# Substitutions in a minibinder against a bacterial DUF4332 protein

The target is a bacterial DUF4332 domain-containing protein.

Target sequence: MTRLTEIEQIGSSYVDRLEDAGVETVEALLAACRTAAGRIELGRRTGISENLLLGWAQRAELETIDNLSEEFADLIEAAGVGGLQQLAEFDEAELLELLERSNERSQIVIELPDPYQVSDWISQAKSLPRLIEY

Starting binder sequence: MSKVDLIIRIQDDLEEYAKEGLSKEEALRRLEKYKEEIKKYGLEEEFLNYVLKFYSKLEYKKRKRSR

This is the structural model for those sequences.
């Protein structure tokens, strides 16, 4: 069981509201946010926008990738790539270019991922189970 | 233009619109200039989700500052 605080993008006031609604773990967040209906209901109970809930669930899904550091997960998210479905739609060259150009703006990493890392992440995104229904 | 160029340009424009104080609705109207390119790459859902998430984060920050 993984604590919600493992997703740094969730601020402490949001964590409190999620916990009050019975969502205390990353696994519980993913389960509650799997479907659009689930995101609507959790949003109603917590006062958190469905789009923020989706974004956090997508980040948690992304982190099921092995050998993906938090720093690189931050970069992928900043580049506008949400979740495994979208990540799987890139080829290696496209994703490398997007990450490089996004990092020019965001300055999240000192060193860009190498092509092997990017190719490996895309390969995993194609094979890992989807945890979110859109 | 390439898919990566499109994504980056939309993100850059959205940052500028937020700096200008545009609402989500005003930003979406401005971004209609990319409508044909977005359709070309099949990115309609991804684009909308990005804009909605972007503004949801801004709205949260504004509420916290008003207290």
């Amino acid at each position: 069981m993984t604590r919600l605080t493992e997703i740094e993008q969730i601020g402490s006031s949001y964590v409190d509201r999620l916990e009050d609604a019975g969502v205390e773990t990353v696994e519980a967040l993913l389960a509650a946010c799997r479907t659009a209906a689930g995101r609507i209901e959790l949003g109603r109970r917590t006062g958190i926008s469905e789009n923020l809930l989706l974004g956090w669930a997508q980040r948690a899904e992304l982190e099921t990738i092995d050998n993906l550091s938090e720093e690189f997960a931050d970069l992928i998210e900043a580049a506008g790539v949400g979740g495994l479905q979208q990540l799987a739609e890139f080829d290696e060259a496209e994703l490398l270019e997007l990450l490089e150009r996004s990092n020019e703006r965001s300055q999240i990493v000192i060193e860009l991922p190498d092509p092997y890392q990017v190719s490996d992440w895309i390969s995993q995104a194609k094979s890992l189970p989807r945890l979110i229904e859109y | 233009m390439s898919k990566v160029d499109l994504i980056i340009r939309i993100q850059d424009d959205l940052e500028e619109y937020a700096k200008e104080g545009l609402s989500k609705e005003e930003a979406l109207r401005r971004l209609e200039k990319y409508k044909e390119e977005i359709k070309k790459y099949g990115l309609e859902e991804e684009f909308l989700n990005y804009v909605l998430k972007f503004y949801s984060k801004l709205e949260y920050k504004k509420r916290k500052r008003s207290r």

All structures and binding effects here are computed, not measured, and may be mistaken.

## 1. E45R

Binder E45, on helix 3, has no stable contact with the target. With arginine in its place, the modelled interaction gets stronger, and this candidate becomes the parent, the design on which further substitutions are made. R45 rests against target Y134. Either that contact or the reversal of charge could account for the gain.

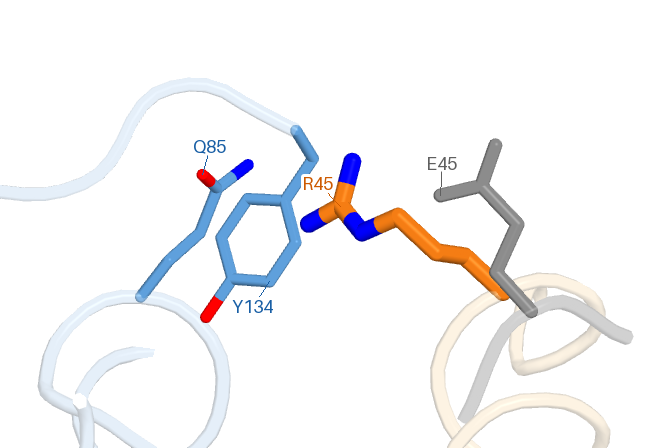
E45R near target Q85 and Y134, with the old side chain gray, the new one orange and target residues blue. These views use one predicted model apiece and draw its polar contacts as dashes; the text counts only contacts that most of the models share.

## 2. S56D

Binder S56, on helix 3, hydrogen-bonds to target S49 and N51 and lies against target L52. Aspartate is predicted to be neutral, so the parent keeps serine. D56 makes the same contacts, suggesting that either small polar side chain fits. Elsewhere, binder R63 comes near the like-charged target R17.

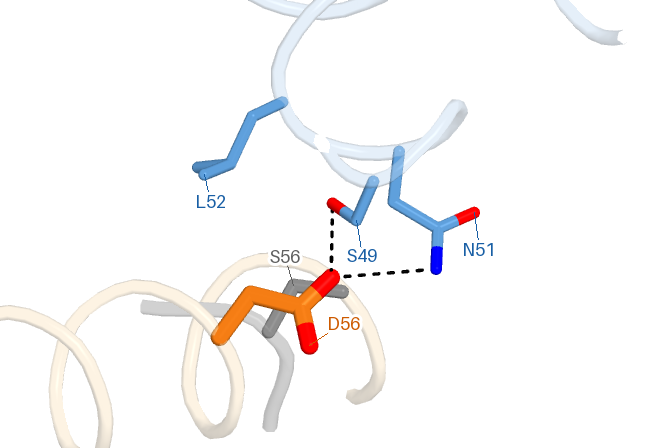
S56D with target S49, N51 and L52.

## 3. D5A

On helix 1, binder D5 forms a salt bridge with target R101 while sitting close to the acidic target E97. Changing it to alanine weakens the modelled interaction, and D5 stays. A5 only grazes R101, so the salt bridge seems to be worth more than any relief from repulsion.

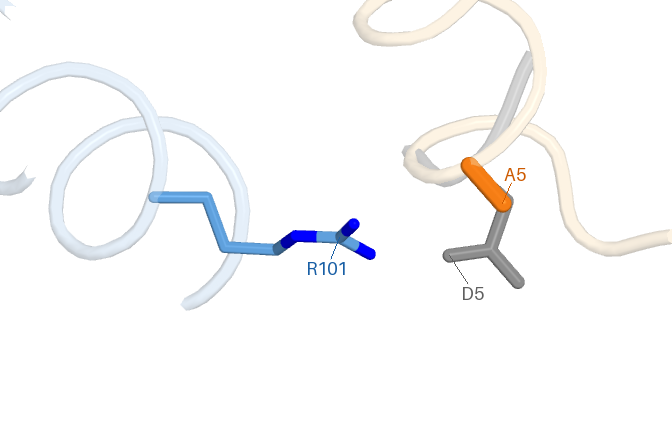
D5A beside target R101.

## 4. Q11W

Binder Q11, on helix 1, hydrogen-bonds to target R105 and the backbone of target A79. Tryptophan here is predicted to be strongly deleterious and is not kept. W11 lies against target S102 and R105 without those hydrogen bonds, and binder K3 loses its packing against target F90. The large ring probably both removes well-placed polar contacts and disturbs the seating of the helix.

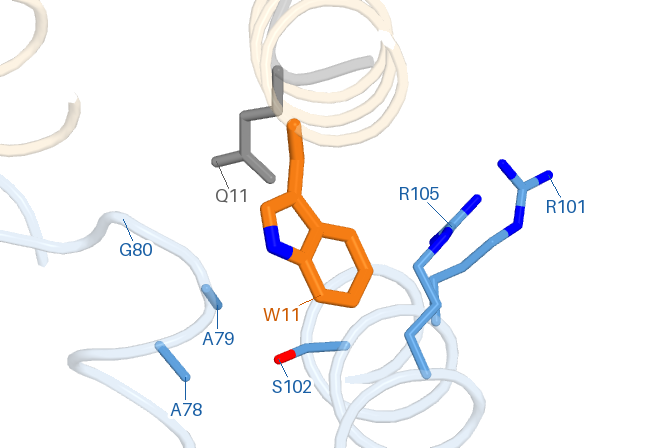
Q11W among target A78, A79, G80, R101, S102 and R105.

## 5. R63Y

This candidate puts tyrosine at binder R63, a residue late in helix 3 with no lasting target contact. Predicted binding is about the same, and the parent stands. Y63 finds no steady partner either, which likely explains the indifference.

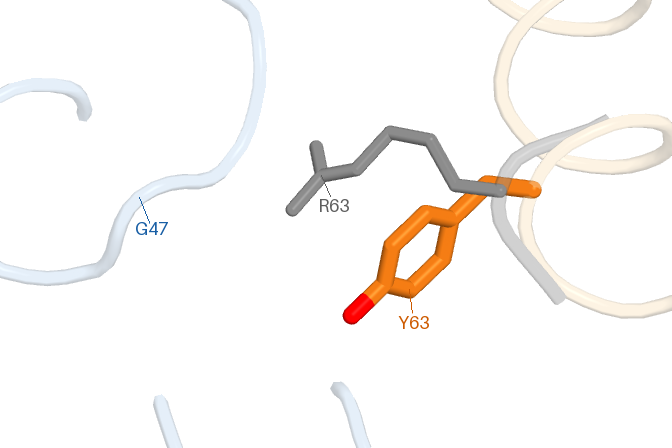
R63Y with target G47.

## 6. D12E

Binder D12, on helix 1, makes a salt bridge with target R105. Lengthening it to glutamate is predicted to be neutral, so D12 remains. E12 hardly contacts R105, which suggests that this salt bridge matters less than the one from binder D5.

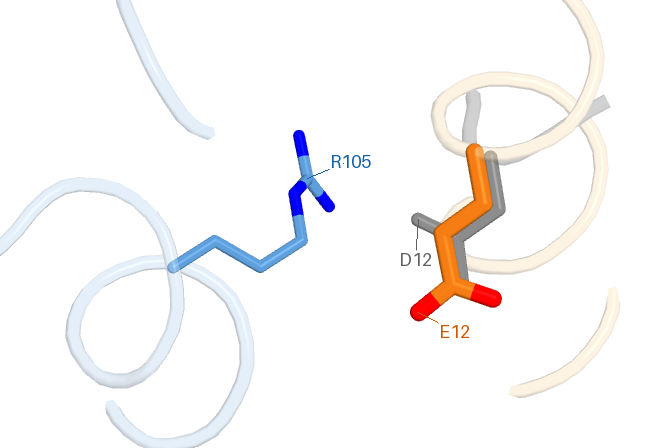
D12E beside target R105.

## 7. N49E

Binder N49, on helix 3, only brushes target L54 and Y134. Glutamate is predicted to be beneficial, and the substitution joins R45 in the new parent. E49 packs against both residues and hydrogen-bonds to target Q58. Its extra reach probably allows these contacts, and the gain comes even though binder E46 now sits near the like-charged target E89.

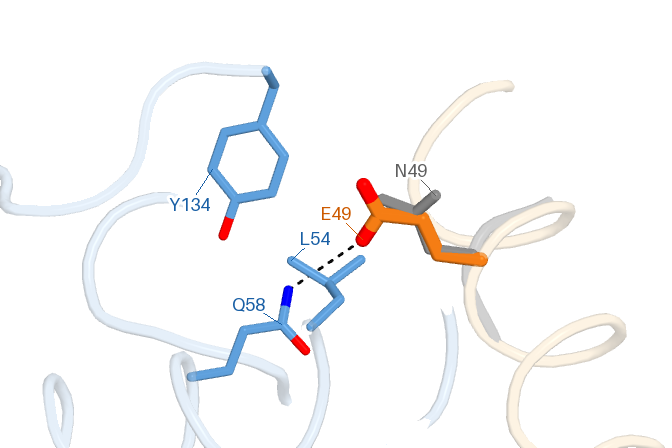
N49E with target L54, Q58 and Y134.

## 8. Y60E

Binder Y60, on helix 3, leans on target Y14. Replacing it with glutamate leaves the modelled interaction essentially unchanged, and Y60 is retained. E60 still lies against Y14, so this contact apparently does not require an aromatic ring.

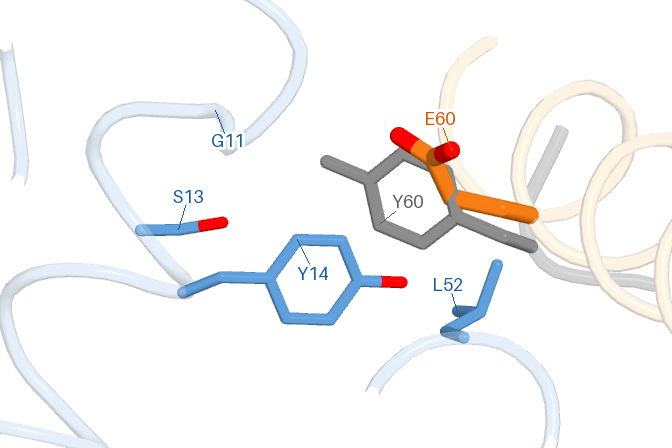
Y60E near target G11, S13, Y14 and L52.

## 9. K57E

In the parent, K57 on helix 3 makes only glancing contact with target L52 and E77. The modelled interaction gets weaker with glutamate, so lysine stays. E57 packs against target L52, but binder E49 and K53 both lose their hydrogen bonds to target Q58, and K53 no longer packs against target N51. Repulsion from target E77 may shift the helix enough to disrupt these contacts.

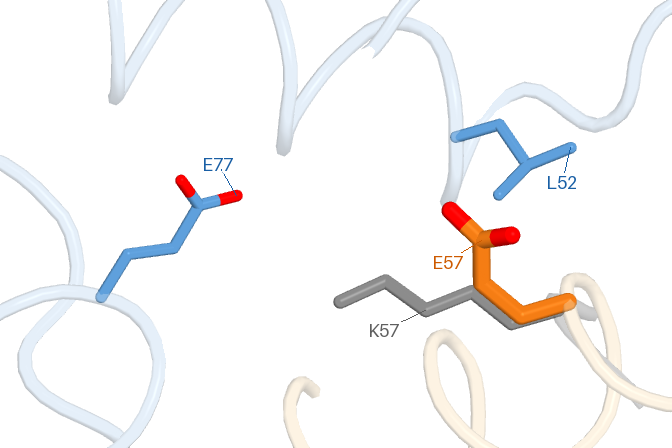
K57E with target L52 and E77.

## 10. K35R

Binder K35 sits on helix 2 and has no persistent partner on the target. Arginine is predicted to make no real difference and is not carried forward. R35 also stays out of the interface, so a swap that preserves charge presumably has little to alter.

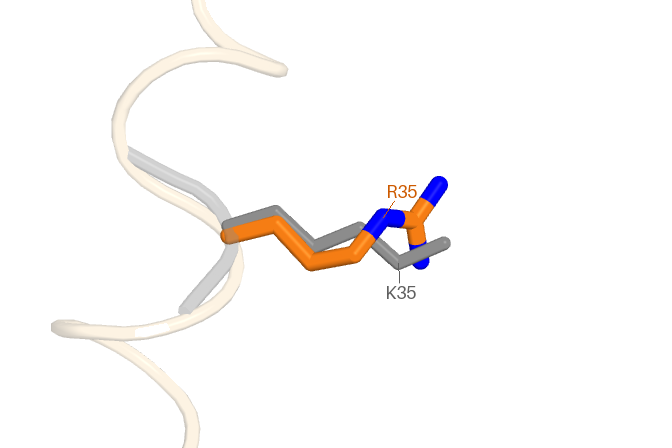
K35R, with no target residue close enough to draw.

## 11. R45K

Lysine replaces binder R45, the helix 3 residue resting on target Y134. The predicted effect is neutral, and the parent keeps arginine.

K45 has no stable target contact. Binder E49 gains a hydrogen bond to target Q86 but stops packing against Y134. Binder L52 loses its packing against target N51, and binder K3 its hydrogen bond to the backbone of target E89. Since lysine does about as well without touching Y134, charge probably matters more at position 45 than packing.

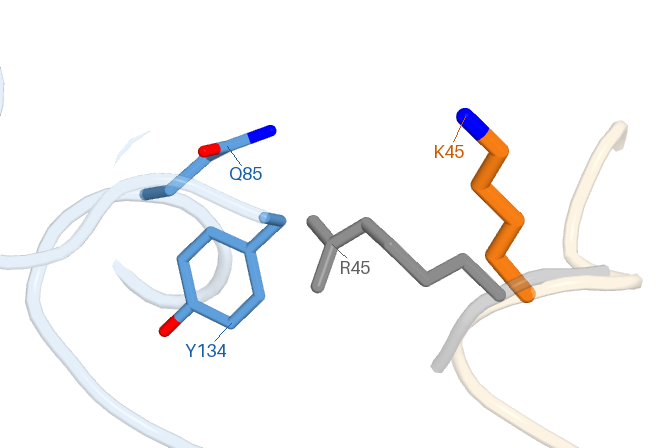
R45K near target Q85 and Y134.

## 12. R45E

This candidate returns binder R45, with its contact to target Y134, to the starting glutamate, now alongside binder E49. The modelled interaction gets much weaker, and R45 stays.

E45 has no steady target partner. Hydrogen bonds disappear between binder K3 and the target E89 backbone and between binder S56 and target N51, although binder E15 gains a salt bridge with target R105. A plausible cause is the crowding of negative charge from binder E45, E46 and E49, which either arginine or lysine would ease.

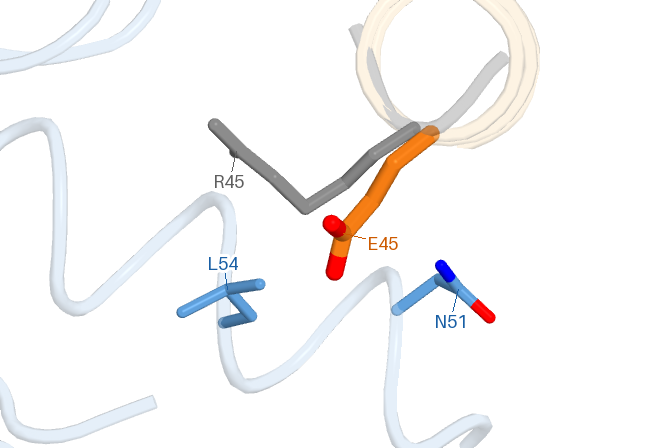
R45E with target N51 and L54, the old binder superimposed on the new pose.

## 13. K53N

Binder K53, on helix 3, lies along target N51 and hydrogen-bonds to target Q58. Asparagine is predicted to be deleterious, leaving the parent as it is. N53 bonds to the backbone of N51 instead, and binder S56 loses its own hydrogen bond to N51. The shorter side chain probably cannot reach Q58, and the loss of positive charge may also contribute.

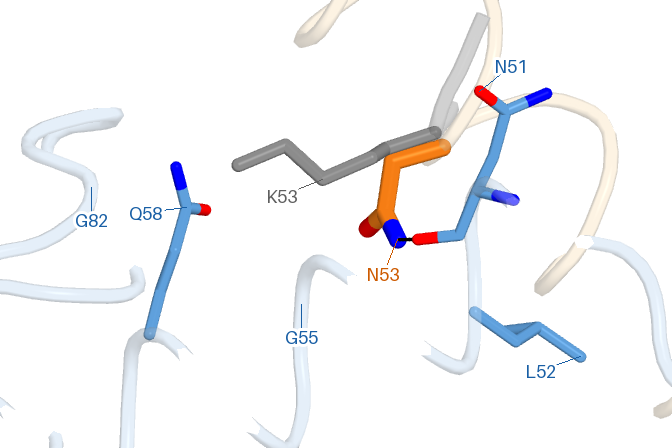
K53N among target N51, L52, G55, Q58 and G82.

## 14. L52S

Binder L52, on helix 3, packs against target N51. Shrinking it to serine has little effect on predicted binding, and leucine is kept. S52 only skims N51, so the leucine's packing appears dispensable.

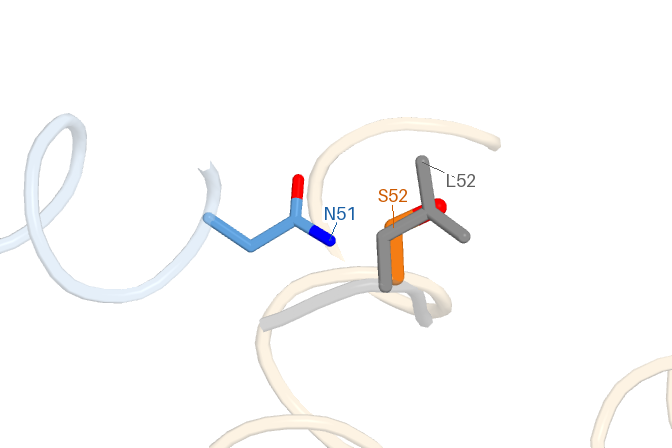
Binder substitution L52S beside target N51.

## 15. E49L

Binder E49, on helix 3, touches target L54 and Y134 and hydrogen-bonds to target Q58. Leucine makes the modelled interaction weaker, so E49 remains. L49 preserves the packing but cannot bond to Q58, and binder K3 loses its hydrogen bond to the target E89 backbone. Taken with the original asparagine, this suggests that the position needs both reach and a polar tip.

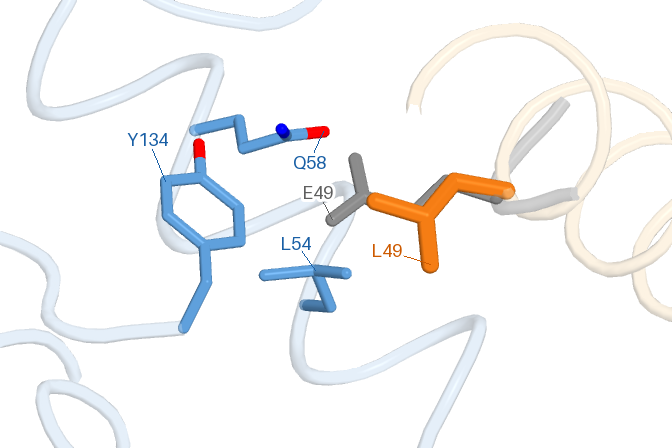
E49L with target L54, Q58 and Y134.

## 16. L52E

Binder L52, which rests on target N51 from helix 3, now becomes glutamate. The substitution is predicted to be deleterious and is dropped. E52 keeps the packing and adds a hydrogen bond to N51, while binder S56 loses its bond to that residue. Because serine is tolerated here, the cost may come from competition for N51 or from added negative charge near binder E49.

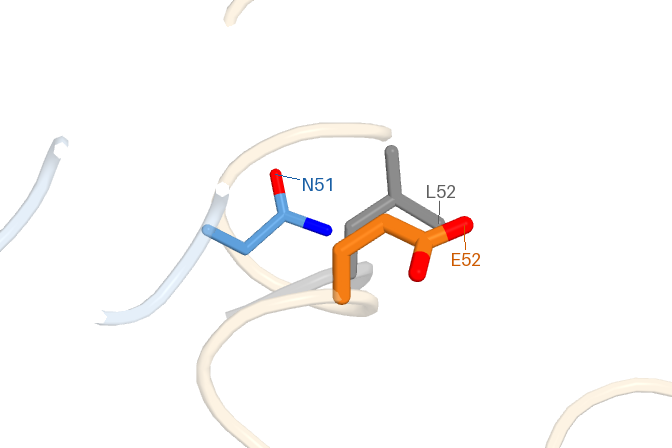
Binder substitution L52E beside target N51.

## Final design and what the target favors

The best design is candidate 7, which carries E45R and N49E. Its modelled interaction is much stronger than that of the starting binder, and its interface is predicted with confidence.

Final binder sequence: MSKVDLIIRIQDDLEEYAKEGLSKEEALRRLEKYKEEIKKYGLEREFLEYVLKFYSKLEYKKRKRSR

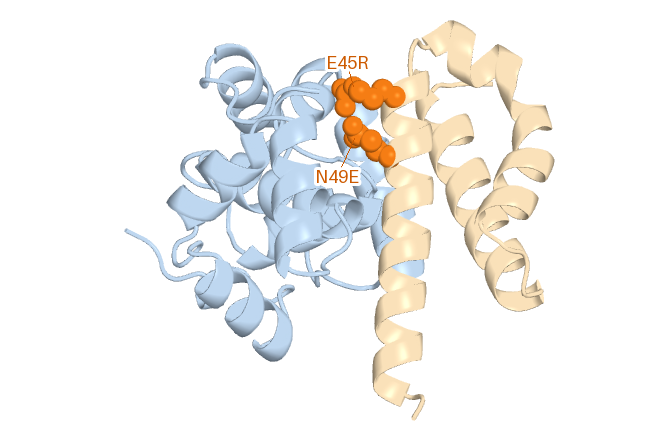
The final complex, with the target pale blue, the binder pale orange and side chains that differ from the start as orange spheres.

On binder helix 1, the predictions favor an aspartate at position 5 to pair with target R101, and a glutamine at 11 to bond with target R105 and the A79 backbone. Binder K3, V4, I7 and I8 cover the target surface around F90, E94 and L98, though no candidate tests them.

On helix 3, they favor arginine or lysine at 45, glutamate at 49 and lysine at 53 to reach target Q58, and lysine over glutamate at 57. A small polar residue suits position 56, facing target S49 and N51. Binder positions 12, 35, 60 and 63 each tolerate the one alternative tried.

The predictions argue against glutamate at binder positions 45, 52 and 57, a bulky ring at 11, and side chains too short or too nonpolar to keep the polar contacts at 5, 49 and 53.